# A minibinder against a carboxymuconolactone decarboxylase family protein

We begin with an 84-residue minibinder that lays its second and third helices against a carboxymuconolactone decarboxylase family protein from Pseudonocardiaceae bacterium YIM PH 21723.

The starting design: DLFEIIYRIFNYIIRILRRLLRALPDDDDDDDFVFLLRMIFYAQAYRRRFYNLFGHENPDFHPHDDGDDDDDYDELYFLLAKFF

The target: MTSSRFEWNTVQPEIGAAMVALSGAVKKAAADVGIDELLLHLIDIRASQLNGCAFCLDMHTREARKAGATDNHLLAVTTWQESPRFSAQERAVLALAEAVTTLGEGYVSDEVYAQAKAEFADDQVAVLIWRATVINSWNRIVLGSRTRIPASHLKD

A model of the two together, with the target as the first chain:
């Protein structure tokens, strides 16, 4: 395991604090508009899988368990399209997380957006897209800085 | 000596701020949490800058914290999990 490159929170403390504050604002907005916390964790998990961010994946998997996710539910996320374990709402946020993360040829396609609108109100969809944007930003600074998973979290 | 005293003052401030942060109630709408986190980040940044400027003149001083390096990562993990 490689050592960390820099501490994102101390090299530029104003940027670090602003990122934490932005995450807090999105979490608060999600609660205010009635988005279930598990849905937020699924966005974070899927984005972190796609971006290869071990730190973020470790954290959000733990937080999803606290919110009631089972191990079988979490293991299925990487193959969610073929799994019957996900509700229509969960499928909508997973599709949205993939679209925002990969930004493939169709970017955030009309089909993915319509799927989200079928399950969520307009203000909820906006917050879900903000969540996907924020986790992608965290994946990038964590990967760039090589922020380590604490040793205490490696001893299961 | 004066270098060591100043460095230990930074450590003391950071330790107090961390204790205050952990003592806050688990409330999702907490501007105090973000304020204390910002103060911790600034204190850590200034301690690093102080050591970078004056640490070479004090080769016998070892800037290892009073705890493990993993304590800093444990605290960062805890803080981020609260906002994710």
């Amino acid at each position: 395991m490689t050592s960390s490159r820099f501490e994102w929170n101390t090299v530029q403390p104003e940027i670090g604090a602003a990122m934490v504050a932005l995450s807090g604002a999105v979490k608060k907005a999600a609660a205010d508009v009635g988005i279930d916390e598990l849905l937020l964790h699924l966005i974070d998990i899927r984005a972190s899988q796609l971006n290869g961010c071990a730190f973020c994946l470790d954290m959000h998997t733990r937080e999803a368990r606290k919110a009631g996710a089972t191990d079988n539910h979490l293991l299925a996320v990487t193959t969610w399209q073929e799994s019957p374990r996900f509700s229509a709402q969960e499928r909508a946020v997973l599709a949205l997380a993939e679209a925002v993360t990969t930004l493939g040829e169709g970017y955030v396609s009309d089909e993915v957006y319509a799927q989200a609108k079928a399950e969520f109100a307009d203000d909820q969809v906006a917050v879900l897209i903000w969540r996907a944007t924020v986790i992608n930003s965290w994946n990038r600074i964590v990967l760039g800085s090589r922020t380590r998973i604490p040793a205490s979290h490696l001893k299961d | 000596d004066l270098f060591e005293i100043i460095y230990r003052i930074f450590n003391y401030i950071i330790r107090i701020l961390r204790r205050l942060l952990r003592a806050l109630p688990d409330d999702d709408d907490d501007d105090d949490f973000v304020f204390l986190l910002r103060m911790i980040f600034y204190a850590q940044a200034y301690r690093r800058r102080f050591y970078n400027l004056f640490g070479h003149e004090n080769p016998d001083f070892h800037p290892h914290d009073d705890g493990d390096d993993d304590d800093d990562y444990d605290e960062l993990y805890f803080l981020l999990a609260k906002f994710f």

Binder helix 2 follows the target's N-terminal region, with F41 at the centre of the contact. Helix 3 sets Y77 and L80 against target F55 and M59, and the terminal F84 reaches target W138. Every structure and change in binding here comes from computation, not measurement. Each variant is built on the running best and compared with it, and substitutions always belong to the binder.

## Helix 2 and the C-terminal pocket

The first variant combines A45→N, Y73→Q and F84→M. A45 touches target T10 and P13, Y73 hydrogen-bonds to target S4, and F84 rests against target M59, H60 and W138. Predicted affinity increases, and this becomes the running best. N45 adds a hydrogen bond to the backbone of target T10, Q73 makes little contact, and M84 retains target M59 and W138. The new bond or the flexible methionine may help, but we cannot separate them.

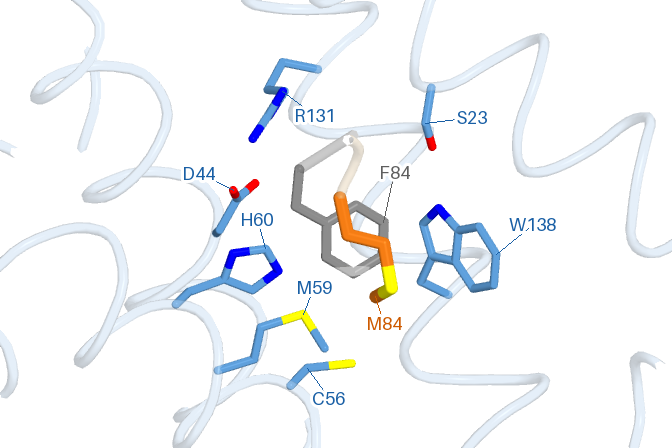
F84→M near target M59, H60 and W138, with the old side chain gray, the new one orange and target residues blue. Each close-up shows one of several predicted models, with close polar atoms joined by dashes; the text goes by what most predictions agree on, which may be fewer bonds.

Next come L37→H, at a contact with target V20, and Q44→Y, at a hydrogen bond to target N9. The modelled interface deteriorates sharply. The binder cannot be placed reliably, so there are no contacts to explain why.

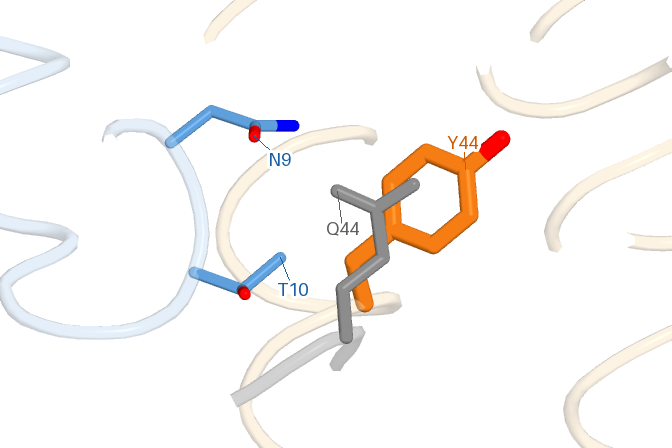
Q44→Y beside target N9 and T10.

Now take F41→L, D74→E and L76→A. F41 spans target W8, N9, P13, G16, A17 and V20; D74 bonds to target S152; L76 touches target W8 and N9. Predicted binding is much weaker. Although E74 adds a bond to target H153, L41 loses target W8 and V20, and A76 loses target N9. The smaller side chains probably leave this surface poorly covered.

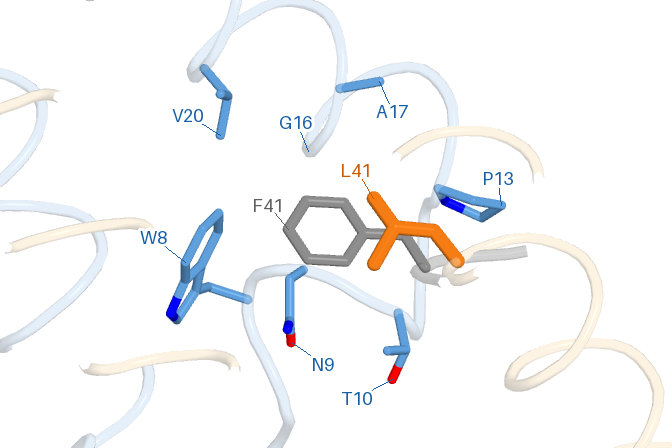
F41→L with target W8, P13, A17 and V20.

Y42→D, N45→Y and D74→F replace the hydrogen-bond partners of target E14, T10 and S152, respectively. This is expected to be a far weaker binder. No dependable arrangement emerges, though putting an aspartate near target E14 could cause repulsion.

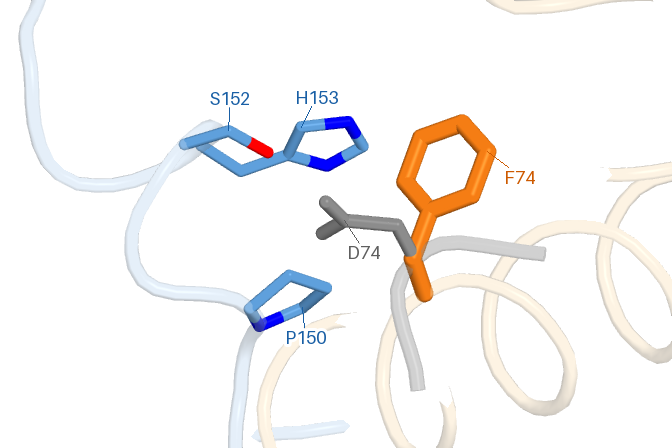
D74→F near target P150, S152 and H153.

We revisit F41→L, at that broad contact, with M84→R, where methionine touches target M59 and W138. Predicted affinity decreases greatly, and the binder's placement is uncertain. A charge in a largely nonpolar pocket may compound the loss of the ring.

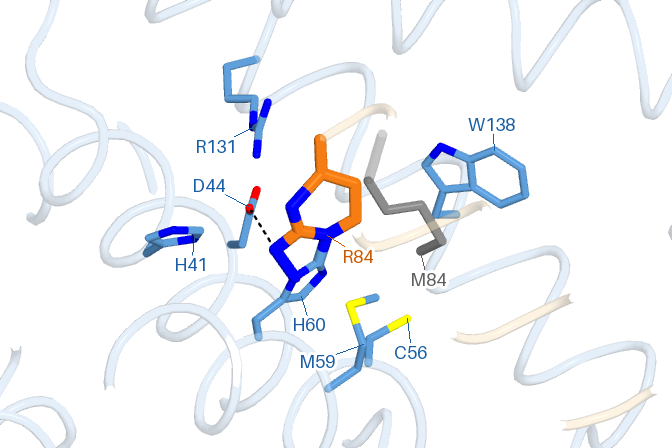
M84→R among target M59, R131 and W138.

What about M84→W in the same pocket, with Q44→S at the bond to target N9? The pair is predicted to be damaging. W84 reaches target S23 and H60 but loses the backbone hydrogen bond to target R131, while S44 no longer bonds to target N9. Extra packing apparently fails to repay those losses.

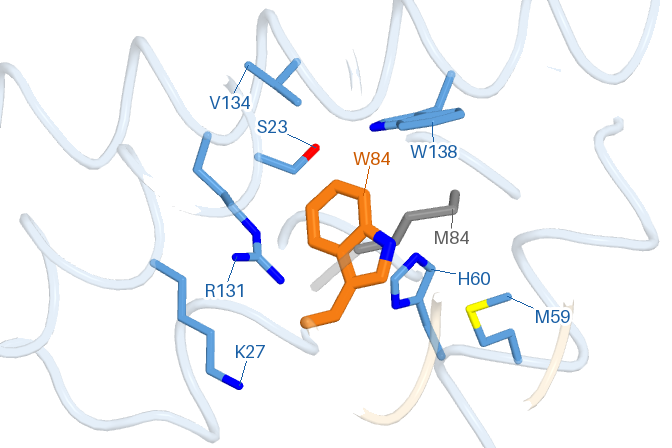
M84→W among target S23, H60, R131 and W138.

## Helix 3 and the surface around target F55

Binder Y77 lies among target F55, M59, R62, P150 and H153 and hydrogen-bonds to target D58. Y77→A arrives with R48→M, at a contact with target T10 and V11, and D69→N, near target E7. The combination is predicted to be tolerated, with little change, and is not carried forward. A77 touches only target P150, M48 keeps the arginine's contacts, and N69 removes a like-charge pairing. Relief of repulsion might offset the lost packing, or the tyrosine may contribute less than its contacts suggest.

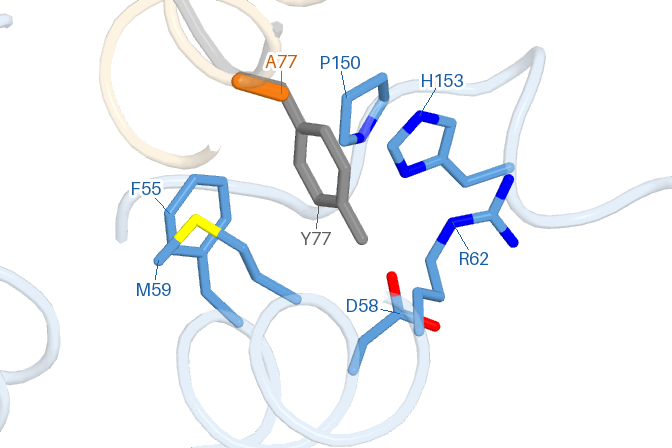
Y77→A with target F55, D58, R62 and P150.

Y77→T alters that site alongside D74→Q and A81→N, where D74 bonds to target S152 and A81 touches target M59 and E63. Predicted binding is weaker. T77 only grazes target F55, Q74 loses the bond, and N81 keeps just target M59. Losses along the helix probably add up.

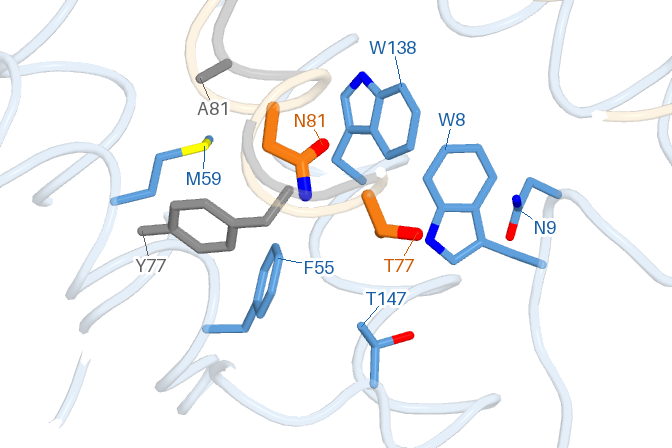
Y77→T and A81→N near target F55 and M59, with the old binder laid onto the new pose.

D74→Y and Y77→N again replace the partners of target S152 and D58, moving the ring one turn earlier. The modelled interface deteriorates. Y74 reaches target F55, I149, P150 and H153, but N77 keeps only target F55, and binder L76 leaves target W8 and N9. The relocated ring seems an incomplete replacement.

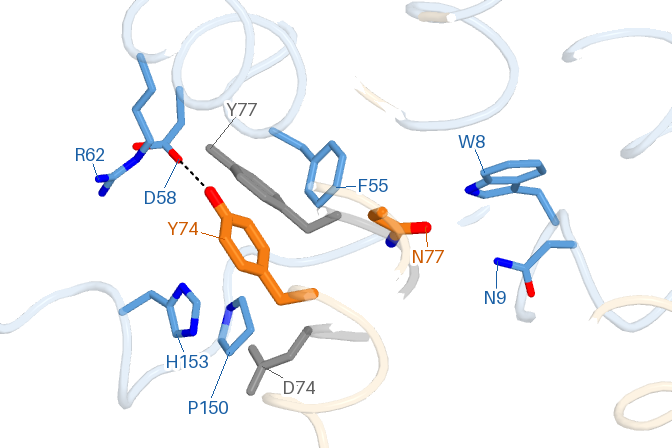
Y77→N and D74→Y near target F55, P150 and H153.

Consider Y77→Q with A81→G, both at contacts with target M59. Predicted affinity decreases. Q77 preserves much of the packing and bonds to target D58 and H153, while G81 scarcely reaches the target. Glycine may cost both contact and helix stability, though its effect is not isolated.

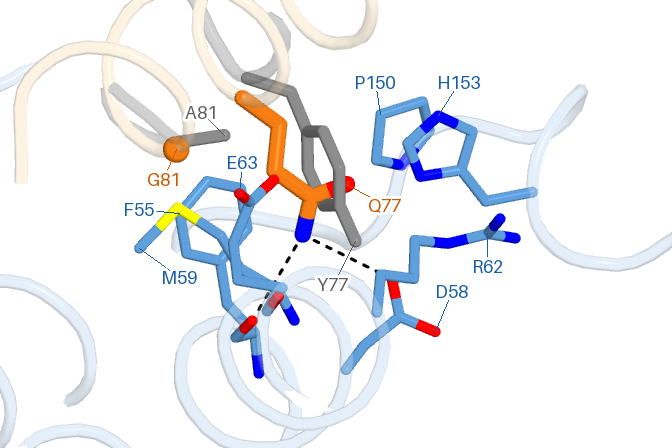
Y77→Q and A81→G with target D58, M59, E63 and H153.

## Along helix 2

Y42→D and R48→N change residues that meet target P13 and E14, and target T10 and V11, respectively. We expect a weaker binder from the model. Both shorter side chains nearly lose touch with the target, and the hydrogen bond to target E14 disappears. Lost reach and charge repulsion are plausible causes.

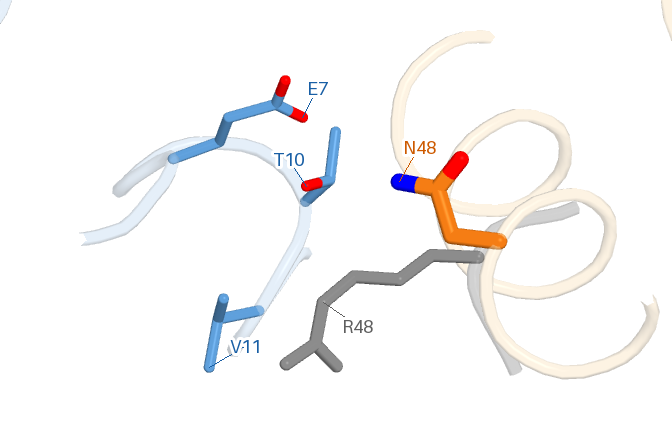
R48→N beside target E7, T10 and V11.

The next variant carries I5→R, D30→L and L37→A. Of the old residues, only L37 has a steady contact, with target V20. Predicted binding is stronger, and all three substitutions enter the running best. L30 now lies against target G24, K27 and K28, while R5 has no steady contact and A37 only brushes target V20. A likely contributor is leucine packing over the glycine and the lysines' hydrocarbon stems.

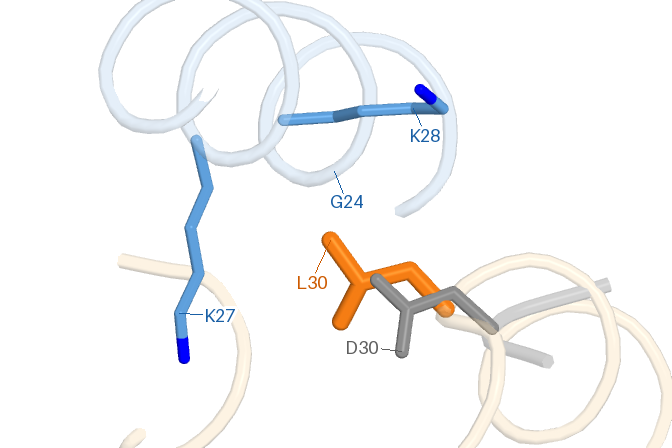
D30→L with target G24, K27 and K28.

## Across both binding helices

Y77→V changes the partner of target D58, and M84→Y changes a residue touching target C56, M59 and W138. Together they are predicted to be damaging. V77 keeps much of the packing but loses the hydrogen bonds. Y84 retains the bond to target R131 and adds target V134 and I135. Lost polar contacts or a crowded pocket could be responsible.

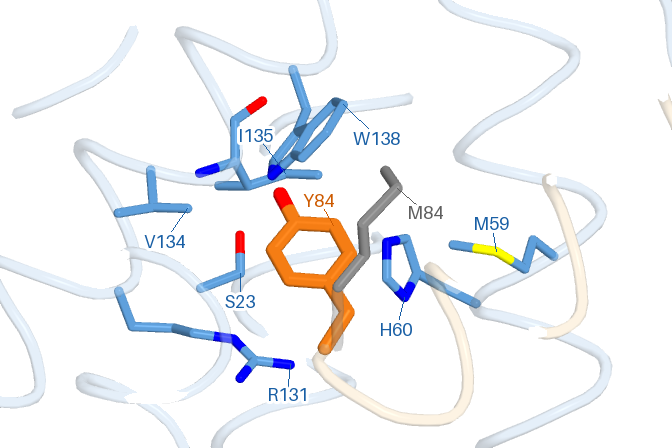
M84→Y among target R131, V134, I135 and W138.

F41→M and L76→K alter two contacts with target W8, while Y42→D alters the partner of target E14. Predicted affinity decreases steeply. K76 forms a salt bridge with target E7, but M41 misses target V20 and D42 loses the hydrogen bond. The bridge apparently cannot offset poorer packing and an acid facing an acid.

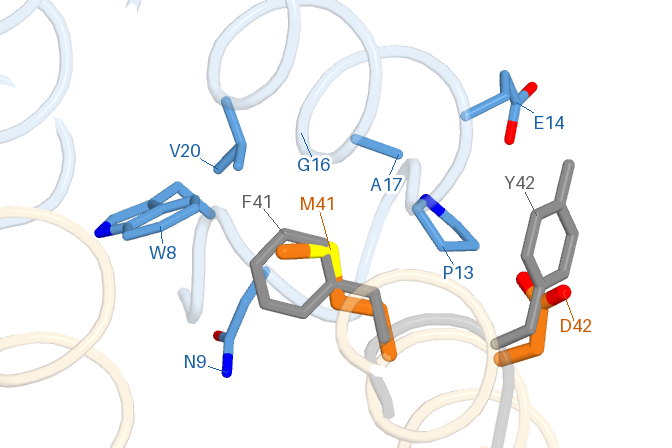
F41→M and Y42→D near target W8, E14 and V20.

Now come L30→V, N45→Y and Y77→M, at the patch around target G24 and the bonds to target T10 and D58. The modelled interface deteriorates. V30 keeps only target G24, Y45 only target P13, and M77 only target F55. Reduced packing and missing hydrogen bonds may both matter.

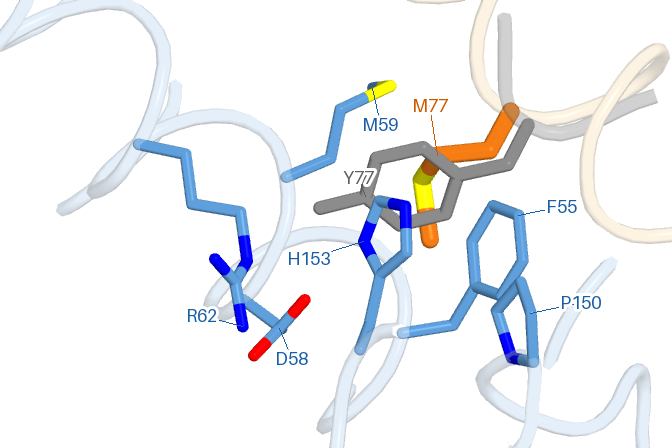
Y77→M with target F55, D58 and M59.

In D65→E, Q73→Y and A81→G, the aspartate has no steady contact, Q73 touches target P150, and A81 meets target M59 and E63. Predicted binding is weaker. E65 stays uninvolved, Y73 regains its bond to target S4, and binder D70 bridges to target R148, yet G81 makes little contact. Glycine is again a suspect, although the tyrosine could also be unfavorable.

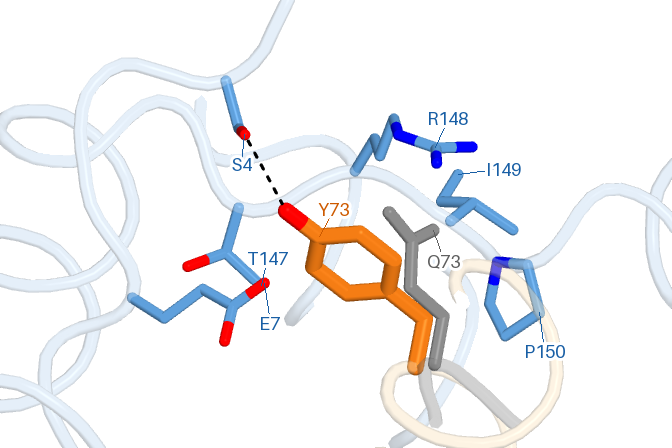
Q73→Y near target S4, R148 and P150.

## The polar rim

Y42→R replaces the ring that touches target P13 and bonds to target E14, while D70→E lengthens a residue without a steady partner. The modelled interface improves, and both substitutions join the running best. R42 keeps target P13 and forms a salt bridge with target E14; E70 merely grazes target A151. Charge complementarity is the likeliest explanation, consistent with weaker predicted binding in every variant carrying D42.

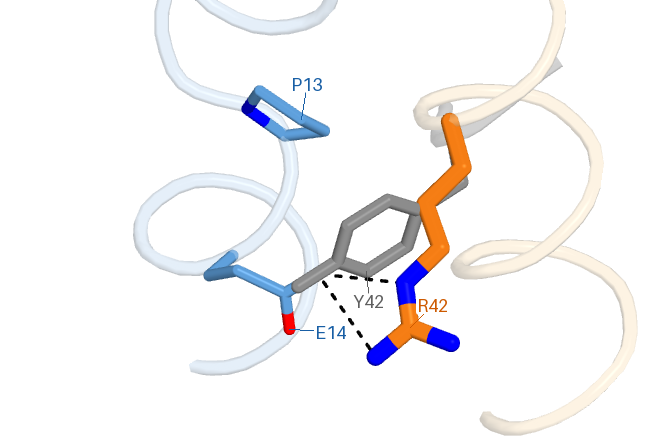
Y42→R beside target P13 and E14.

Y12→R, R48→E and A81→S change, respectively, a residue with no steady contact, one touching target T10 and V11, and one touching target M59 and E63. Predicted affinity is essentially unchanged, so the running best stands. R12 remains uninvolved, E48 keeps target T10, and S81 keeps target M59. The lost contacts seem to matter little in this combination.

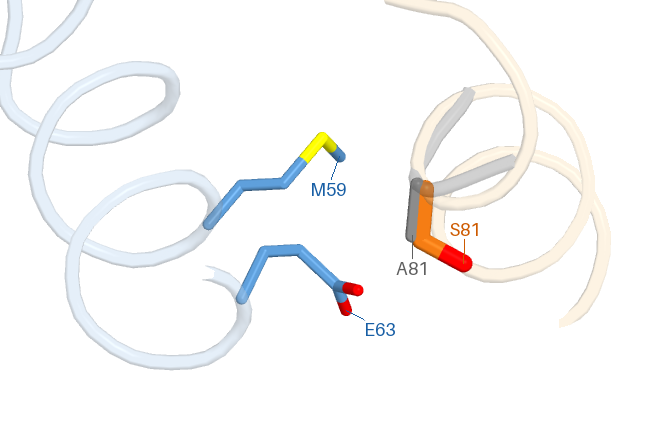
A81→S beside target M59 and E63.

## The interface as a whole

The overall best carries I5→R, D30→L, L37→A, Y42→R, A45→N, D70→E, Y73→Q and F84→M. Its interface is confidently modelled, and it is expected to be a much stronger binder than the starting design.

Its sequence: DLFERIYRIFNYIIRILRRLLRALPDDDDLDDFVFLARMIFRAQNYRRRFYNLFGHENPDFHPHDDGDDEDDQDELYFLLAKFM

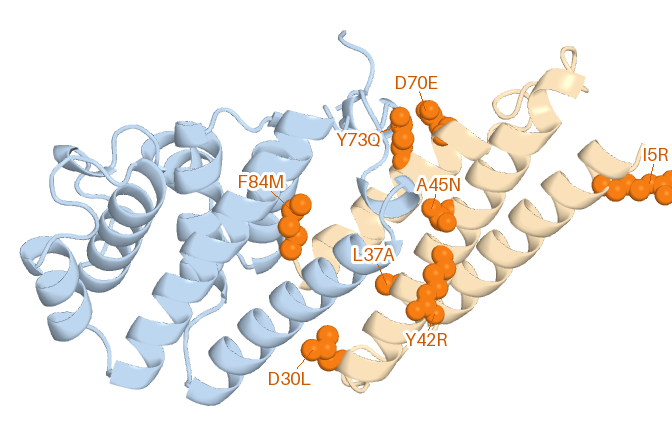
The final complex, with the target pale blue, the binder pale orange and side chains that differ from the start as orange spheres.

So what does this target want? The substitutions come in groups, so each preference is an inference. On binder helix 2, the predictions favor phenylalanine at 41 to span target W8 to V20, a positive charge at 42 facing target E14, and leucine at 30 over target G24. Amides at 44 and 45 supply hydrogen bonds to target N9 and T10.

On helix 3 and the tail, they favor leucine at 76, a small side chain such as alanine at 81, and methionine at 84 beside target W138. Binder L80 packs there too, though it is never varied. Tyrosine at 77 combines packing with hydrogen bonds, but alanine is tolerated in one combination.

The predictions argue against smaller residues at binder position 41, aspartate at 42, glycine at 81, and arginine, tryptophan or tyrosine at 84. They also caution against buying extra packing at the cost of established hydrogen bonds.